A Three-Helix Minibinder on the Strand Face of Ribosomal Protein uL24

The target is uL24, a protein of the large ribosomal subunit, here from Pseudomonadota. The site poses a mixed chemical problem. Its strands offer nonpolar side chains, chiefly isoleucines, that reward a greasy partner, but arginines and lysines stand among them, and a nearby loop carries two aspartates. A binder must cover the nonpolar patches while placing charge only where the target can answer it.

The binder is a minibinder of three helices, the first two of which supply most of the contacts. Mutations are tried on the best design so far, the current lead, and a mutant replaces it only if it ranks better. Structures and outcomes alike are computed predictions, not laboratory measurements.

Target sequence: MKRIKSGDEVIVIAGKSKGHIGKVLRVIDDAVVVEGGNLIKKHIKPNPQKPENKGGIIAREAPLHVSNVAHYNPVTKKADKVGFKYLESNGVSKKVRYYKSNNEIIDRI

Starting binder sequence: GDAAEAAERFFAVYDAFFDELAARRVRLSPREFRELHEAFDDFFDEHEDDPDGEEAARRLERAFRRFLRRVARRR

Folding the sequences together gives this model.
């Protein structure tokens, strides 16, 4: 089970986007893409010799290494660590993630 | 394509590089990852006047392949 999943709320703890809080859009092995985080902007200049190039500004989230983000606990409003534990429901054991600071379950059952 | 399409092509090379790392099971340290990202950011700034982005994307791909070979030799 991966520690960070799409949809998780995270805070950037290192790098140019340090302090940014956002939702994980995508997980790429050891990297994550965080909504609004680590933005790279490209200015496309109009070029009269290339009529297809109308110019503009394109911005996009670049991947962040997982070590540069932490789970964000919405109750304590601080970066947190997660643990794993098993919950039983109808005789079926399910592995879930929980915030270590307040033991709140992250995964929905 | 237009400028938006050219920018997408450029960023697609960046994403494909991370797909290649995952396919080869190559793991970068946080420092190596940060250095790669900074080089990408600098590369973007150096090529902002390439409106269709095709040449910049090819150069970026060559740089990523060179980086990947270097990392693989250290394993």
């Amino acid at each position: 089970m991966k520690r960070i999943k799409s949809g998780d709320e995270v805070i950037v703890i290192a790098g140019k986007s340090k302090g940014h809080i956002g939702k994980v859009l995508r997980v790429i092995d050891d990297a994550v893409v965080v909504e609004g985080g680590n933005l790279i902007k490209k200015h496309i200049k109009p070029n009269p010799q290339k009529p297809e190039n109308k110019g503009g500004i394109i911005a996009r989230e670049a991947p962040l290494h997982v070590s540069n983000v932490a789970h964000y606990n919405p109750v304590t409003k601080k970066a947190d660590k997660v643990g794993f534990k098993y919950l039983e429901s109808n005789g079926v054991s399910k592995k879930v993630r929980y915030y270590k600071s307040n033991n709140e379950i992250i995964d929905r059952i | 394509g237009d400028a938006a399409e050219a920018a997408e092509r450029f960023f697609a090379v960046y994403d494909a590089f991370f797909d290649e790392l995952a396919a080869r099971r190559v793991r970068l340290s946080p420092r190596e990852f940060r250095e790669l990202h900074e080089a990408f950011d600098d590369f973007f700034d150096e090529h902002e006047d390439d409106p269709d982005g095709e040449e910049a994307a090819r150069r970026l791909e060559r740089a990523f392949r060179r980086f990947l070979r270097r990392v693989a030799r250290r394993r």

In the starting design, binder F11 lies against target I40 and R60, binder D15 pairs with target R60, and binder R27 pairs with target D30. On helix 2, binder F33 covers a nonpolar stretch that includes target A31 and P63.

The first mutation is F to L at position 18, on helix 1, where the phenylalanine rests against target P63. The mutant ranks better and becomes the current lead. L18 now meets target I28 as well as P63, while binder D41 gives up target K16 and joins D45 in salt bridges with target K42. A likely reason is size: the smaller nonpolar side chain may let the helix settle more closely.

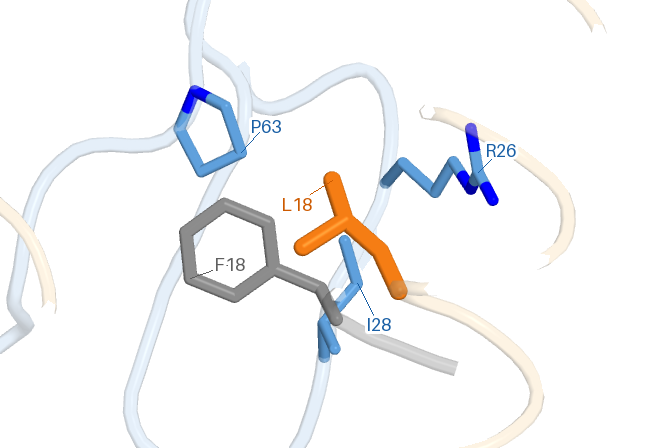
F to L at position 18, near target R26, I28 and P63; the old side chain is gray, the new one orange and the target's residues blue. In every panel, a dashed line is a polar contact in that particular model; the text follows the consensus of the predictions, so the two can differ.

Next comes Y to W at position 14, one helical turn before L18. The tyrosine sits against target P63. Predicted affinity falls, and the current lead stays. The model does not place this mutant reliably, so its new contacts cannot be read. Tryptophan is bulkier and lacks tyrosine's hydroxyl, and either difference may matter.

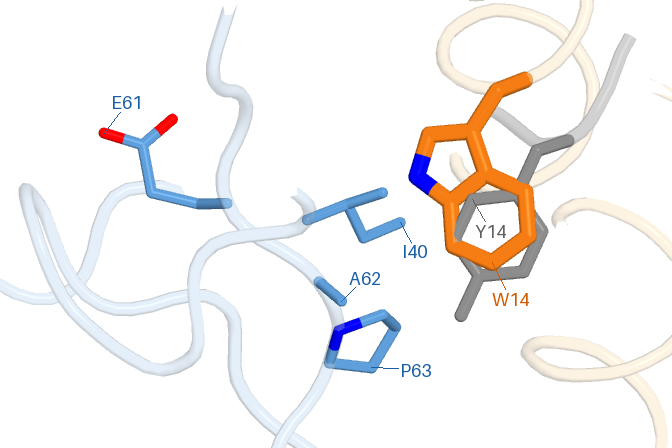
Y to W at position 14, with target I40, E61, A62 and P63.

On helix 3, A to M at position 56 changes a residue with no steady contact to the target. The mutation is predicted to be harmless, neither helping nor hurting noticeably, and the lead is kept as it was. M56 finds no steady partner either. Some charged contacts elsewhere disappear, including the salt bridge between binder D2 and target K50, yet the ranking hardly moves. A position facing away from the target plausibly has little to offer it.

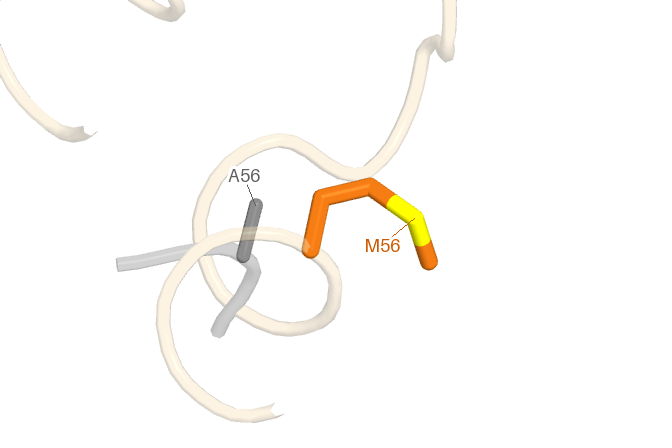
A to M at position 56, where no target residue is close enough to be drawn.

H to N at position 47, near the end of helix 2, also alters a residue without a steady target contact. This mutant ranks worse and is set aside. Its placement is uncertain, and the contacts do not explain the loss; an effect on the binder's own fold is possible but not shown.

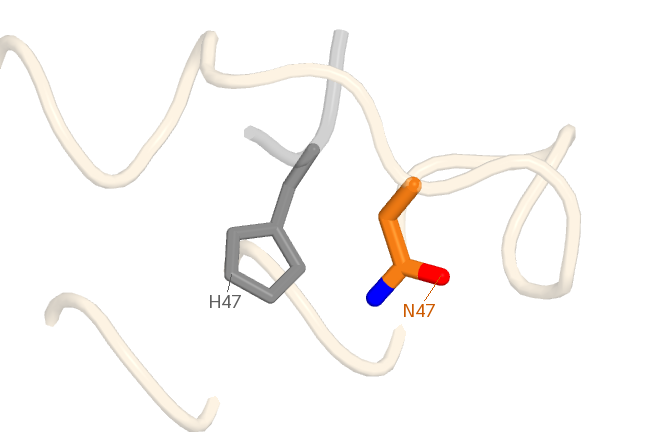
H to N at position 47, laid onto the earlier design's pose, with no target residue close enough to be drawn.

Three mutations now arrive together: F to W at position 11, L to I at position 18 and P to A at position 30. In the lead, F11 lies on target I40 and R60, L18 on target I28 and P63, and P30, at the start of helix 2, on target H65. The modelled interface deteriorates, so the lead is unchanged. No dependable arrangement emerges for the mutant, and the three effects cannot be separated.

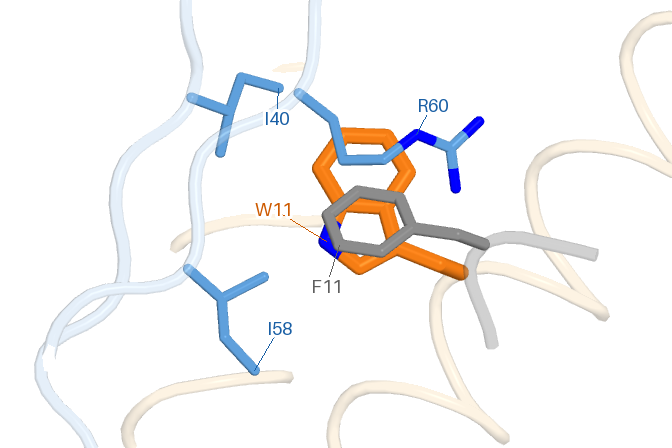
F to W at position 11, with target I40, I58 and R60.

Another triple mutant combines Y to S at position 14, S to D at position 29 and F to L at position 40. Y14 contacts target P63, S29 lies at the edge of target H65, and F40 covers target I40 from helix 2. The mutant ranks far worse, and the lead remains in place. Its pose is unreliable. Two of the mutations shrink aromatic side chains at the interface, which may cost nonpolar cover, but no single one can be blamed.

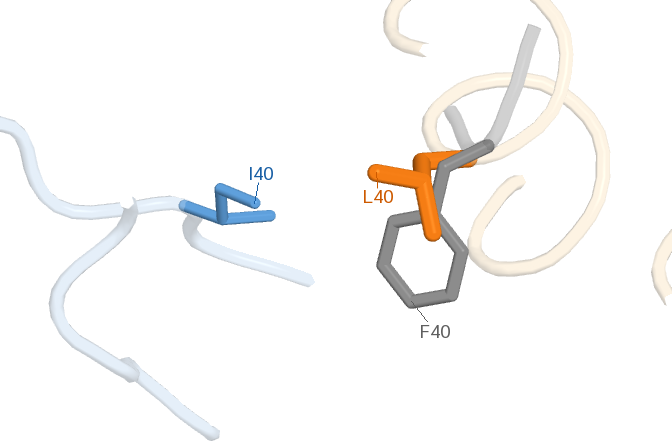
F to L at position 40, laid onto the earlier design's pose, with target I40.

The next mutant carries A to K at position 4, D to Q at position 15 and H to M at position 37. A4 lies loosely near target I44 and I58, D15 forms salt bridges with target R26 and R60, and H37 rests on target P63. Predicted affinity is lower, and the mutant is not adopted. The new contacts are unresolved. Glutamine has no charge with which to answer two arginines, a plausible part of the loss, though the other mutations may share in it.

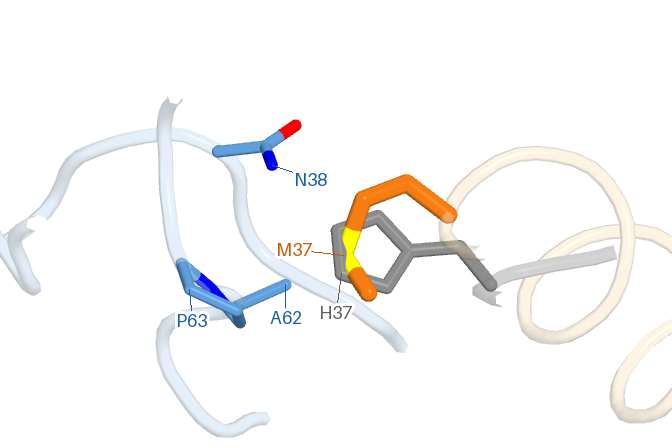
H to M at position 37, with target N38, A62 and P63.

G to L at position 1, H to I at position 37 and F to M at position 44 are then combined. G1 lies near target N53, H37 against target P63, and F44 against target K42. The modelled interface improves, and this mutant becomes the current lead. I37 reaches target I40, A62 and P63, M44 keeps its hold on K42, and L1 has no steady contact. Binder E5 gains a salt bridge with target K50, and F11 reaches target A59. Isoleucine's nonpolar side chain suits its new neighbours, but the gain belongs to the set as a whole.

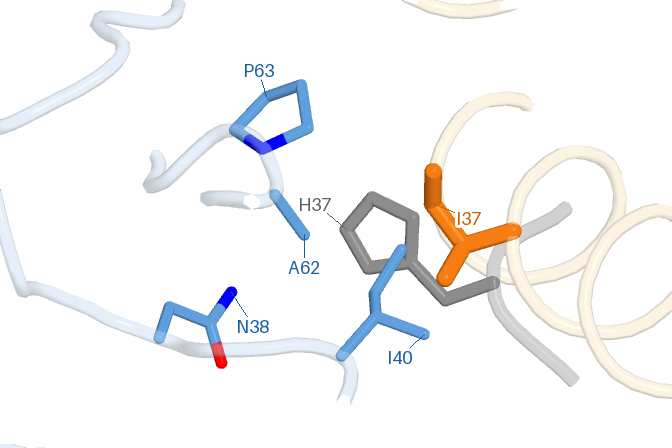
H to I at position 37, with target N38, I40, A62 and P63.

A to E at position 4 puts an acid near the start of helix 1, where the alanine lies lightly against target I44 and N53. Predicted affinity falls sharply, and the lead stands. E4 adds only a loose approach to target I58, while binder L21 and F33 both lose target I28. The added negative charge has no basic partner here, which may contribute, but these contacts do not fully explain so large a drop.

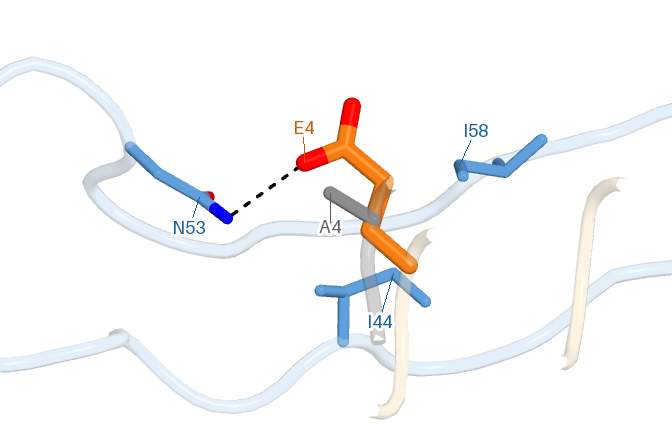
A to E at position 4, with target I44, N53 and I58.

The same A to E at position 4 is now joined by Y to F at position 14 and H to N at position 47. In this lead, Y14 contacts target I40 and R60, and its side chain hydrogen-bonds to the backbone of target E61; H47 has no steady contact. The mutant ranks far worse and is dropped. E4 lies on target I58, F14 shifts to target P63 without the hydrogen bond, and N47 touches nothing steadily. Binder E5 also loses its salt bridge with target K50. The acid at position 4 is already harmful alone, so the share of the others stays open.

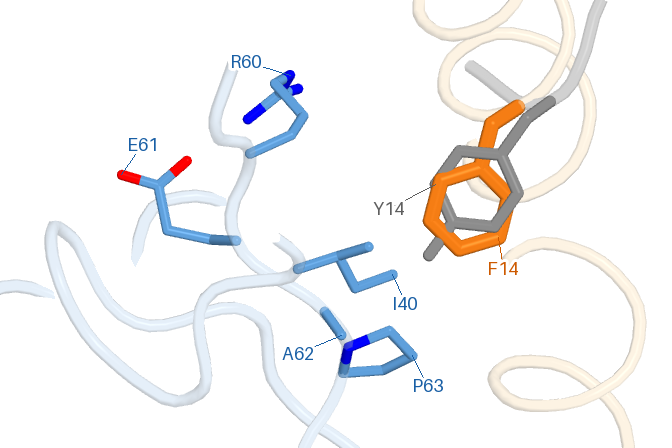
Y to F at position 14, with target I40, R60, E61, A62 and P63.

F to L at position 11, F to L at position 33 and I to M at position 37 together reshape the nonpolar face. F11 covers target I58, A59 and R60; F33 covers I28, A31 and P63; I37 covers I40, A62 and P63. The mutant ranks worse, leaving the lead as it was. L11 loses A59, L33 moves to P63, L64 and H65, and M37 loses I40. Leucine's smaller, non-aromatic side chain may cover less of this surface, although the three mutations are not separated.

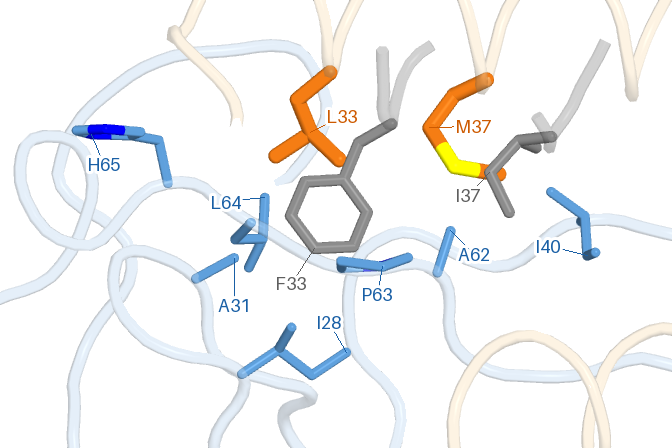
F to L at position 33 and I to M at position 37, with target I28, A31, I40, A62, P63, L64 and H65.

Y to F at position 14 is then tested alone, removing just the hydroxyl from a side chain that contacts target I40 and R60 and hydrogen-bonds to the backbone of E61. The mutation is predicted to be strongly harmful and is not kept. F14 turns to target P63, the hydrogen bond is gone, and binder L18 and L21 lose target R26 and I28 respectively. Loss of the hydroxyl's polar contact is the likeliest cause.

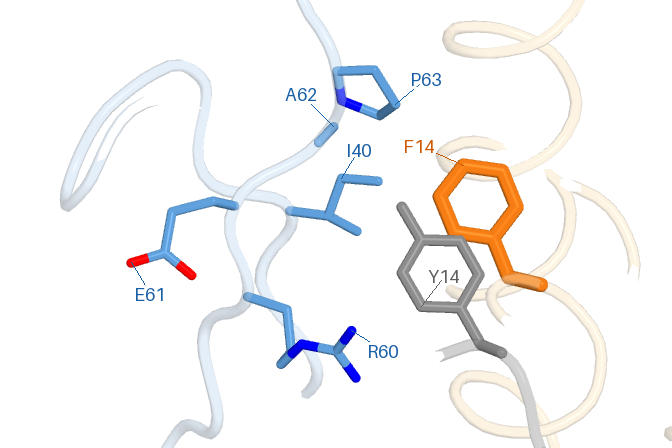
Y to F at position 14 as a single mutation, with target I40, R60, E61, A62 and P63.

V to E at position 26 lies in the loop between helices 1 and 2, where the valine skirts target I28 and D29. The modelled interface deteriorates greatly, and the lead is retained. The mutant's placement is not trustworthy, but a negative charge brought near target D29 and D30 would be expected to meet repulsion.

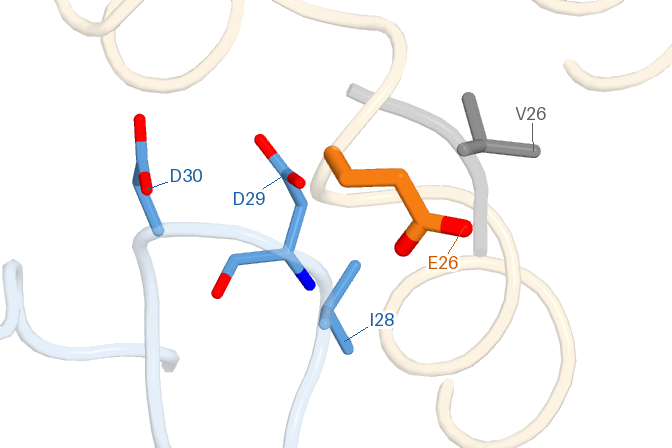
V to E at position 26, laid onto the earlier design's pose, with target I28, D29 and D30.

Next, L to W at position 18, R to H at position 27 and F to W at position 40 are made together. L18 touches target R26 and I28, R27 forms salt bridges with target D29 and D30, and F40 lies on target I40. The mutant ranks far worse and goes no further. Its contacts cannot be assigned. Two tryptophans add considerable bulk to a packed interface, a possible difficulty, but the change at R27 is not isolated from them.

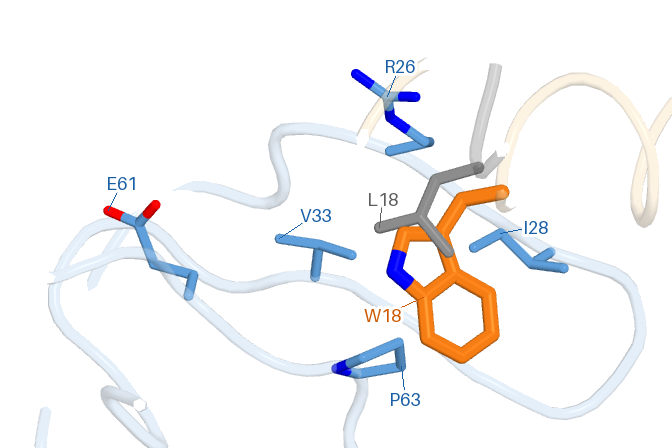
L to W at position 18, with target R26, I28, V33, E61 and P63.

A to K at position 4 is paired with R to F at position 27. A4 lies lightly near target I44 and N53, and R27 holds its salt bridges with D29 and D30. Predicted affinity rises strongly, and the mutant becomes the current lead. K4 approaches I44, N53 and I58 without firm contact, while F27 still lies against D29 but has no salt bridge. The contacts do not account for the gain, since visible charge pairing is lost, and neither mutation can claim it alone.

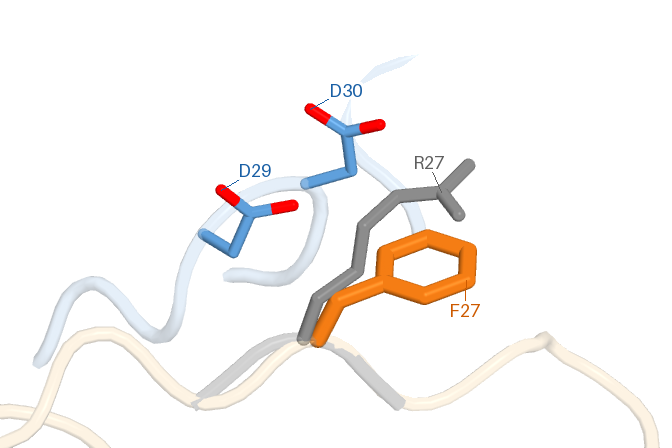
R to F at position 27, with target D29 and D30.

Y to F at position 14 returns with D to T at position 41 and P to E at position 51. Y14 still hydrogen-bonds to the backbone of target E61, D41 forms a salt bridge with target K42 and a hydrogen bond to it through its own backbone, and P51 has no steady contact. The mutant ranks far worse and does not displace the lead. F14 keeps I40 and gains P63 but loses the hydrogen bond; T41 only grazes I40; E51 stays free of the target. Threonine cannot supply the charge that pairs with K42, a likely cost beside the already harmful change at position 14.

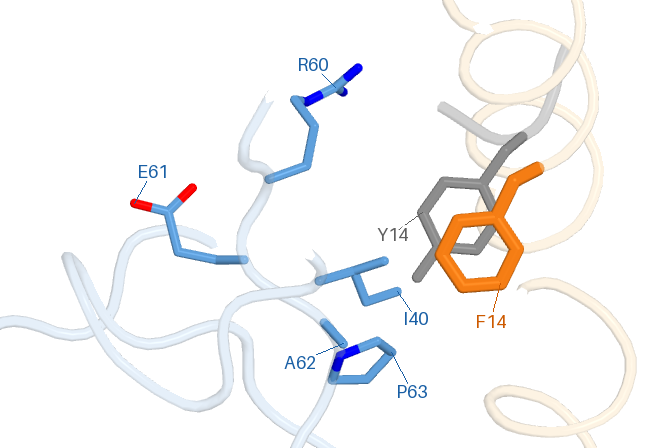
Y to F at position 14 in the lead carrying F27, with target I40, R60, E61, A62 and P63.

Finally, F to R at position 27 is combined with P to L at position 30. F27 lies on target D29, and P30 only brushes target H65. Predicted affinity is far lower, and the lead is unchanged. R27 regains a salt bridge with D29, and L30 makes fuller contact with H65. Added contacts thus accompany a much poorer ranking, and they do not explain it; either mutation could be responsible.

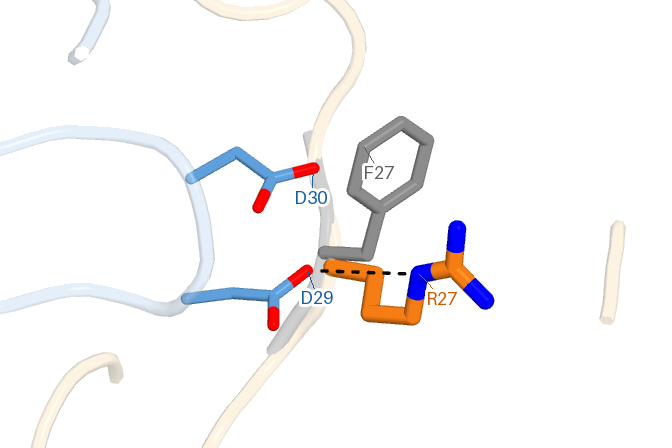
F to R at position 27, with target D29 and D30.

The best design overall is therefore the one carrying K4 and F27, along with L1, L18, I37 and M44. It ranks far better than the starting design.

Final binder sequence: LDAKEAAERFFAVYDAFLDELAARRVFLSPREFRELIEAFDDFMDEHEDDPDGEEAARRLERAFRRFLRRVARRR

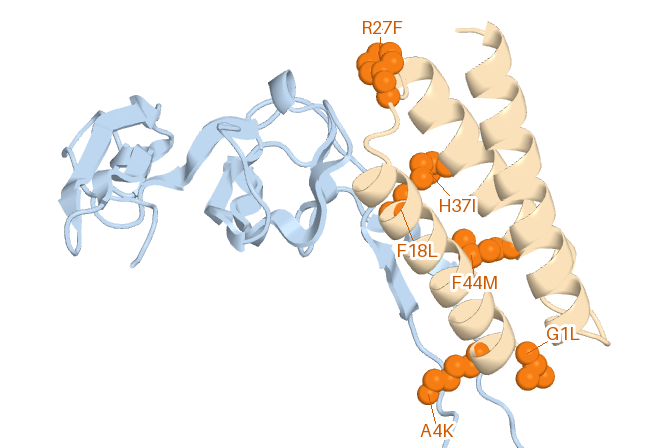
The whole final complex, with the target in pale blue, the binder in pale orange and the side chains that differ from the start as orange spheres.

The predictions favor a binder that lays a nonpolar face over target I28, I40, I58 and P63 and frames it with acids. Position 14 wants tyrosine: losing the hydroxyl alone is strongly harmful, and tryptophan also ranks worse. Position 18 wants leucine, which beats phenylalanine directly; isoleucine and tryptophan fail only in combinations. Phenylalanine is the safer choice at positions 11, 33 and 40, and isoleucine at 37, though the evidence comes from grouped mutations. Methionine at 44 is compatible with a good interface.

Acids at 15, 41 and 45 answer target R26, R60 and K42, and E5 answers K50. Neutral replacements at 15 and 41 appear only in losing groups, so their individual cost is unproven. Acid is best avoided at position 4, and at position 26 beside the target's aspartates. Phenylalanine at 27 and proline at 30 are worth keeping, with the reasons unsettled. Position 56 tolerates change, but 47 shows that a residue without a steady target contact is not always free to vary. Above all, a new salt bridge or a larger contact does not by itself promise a better predicted interface.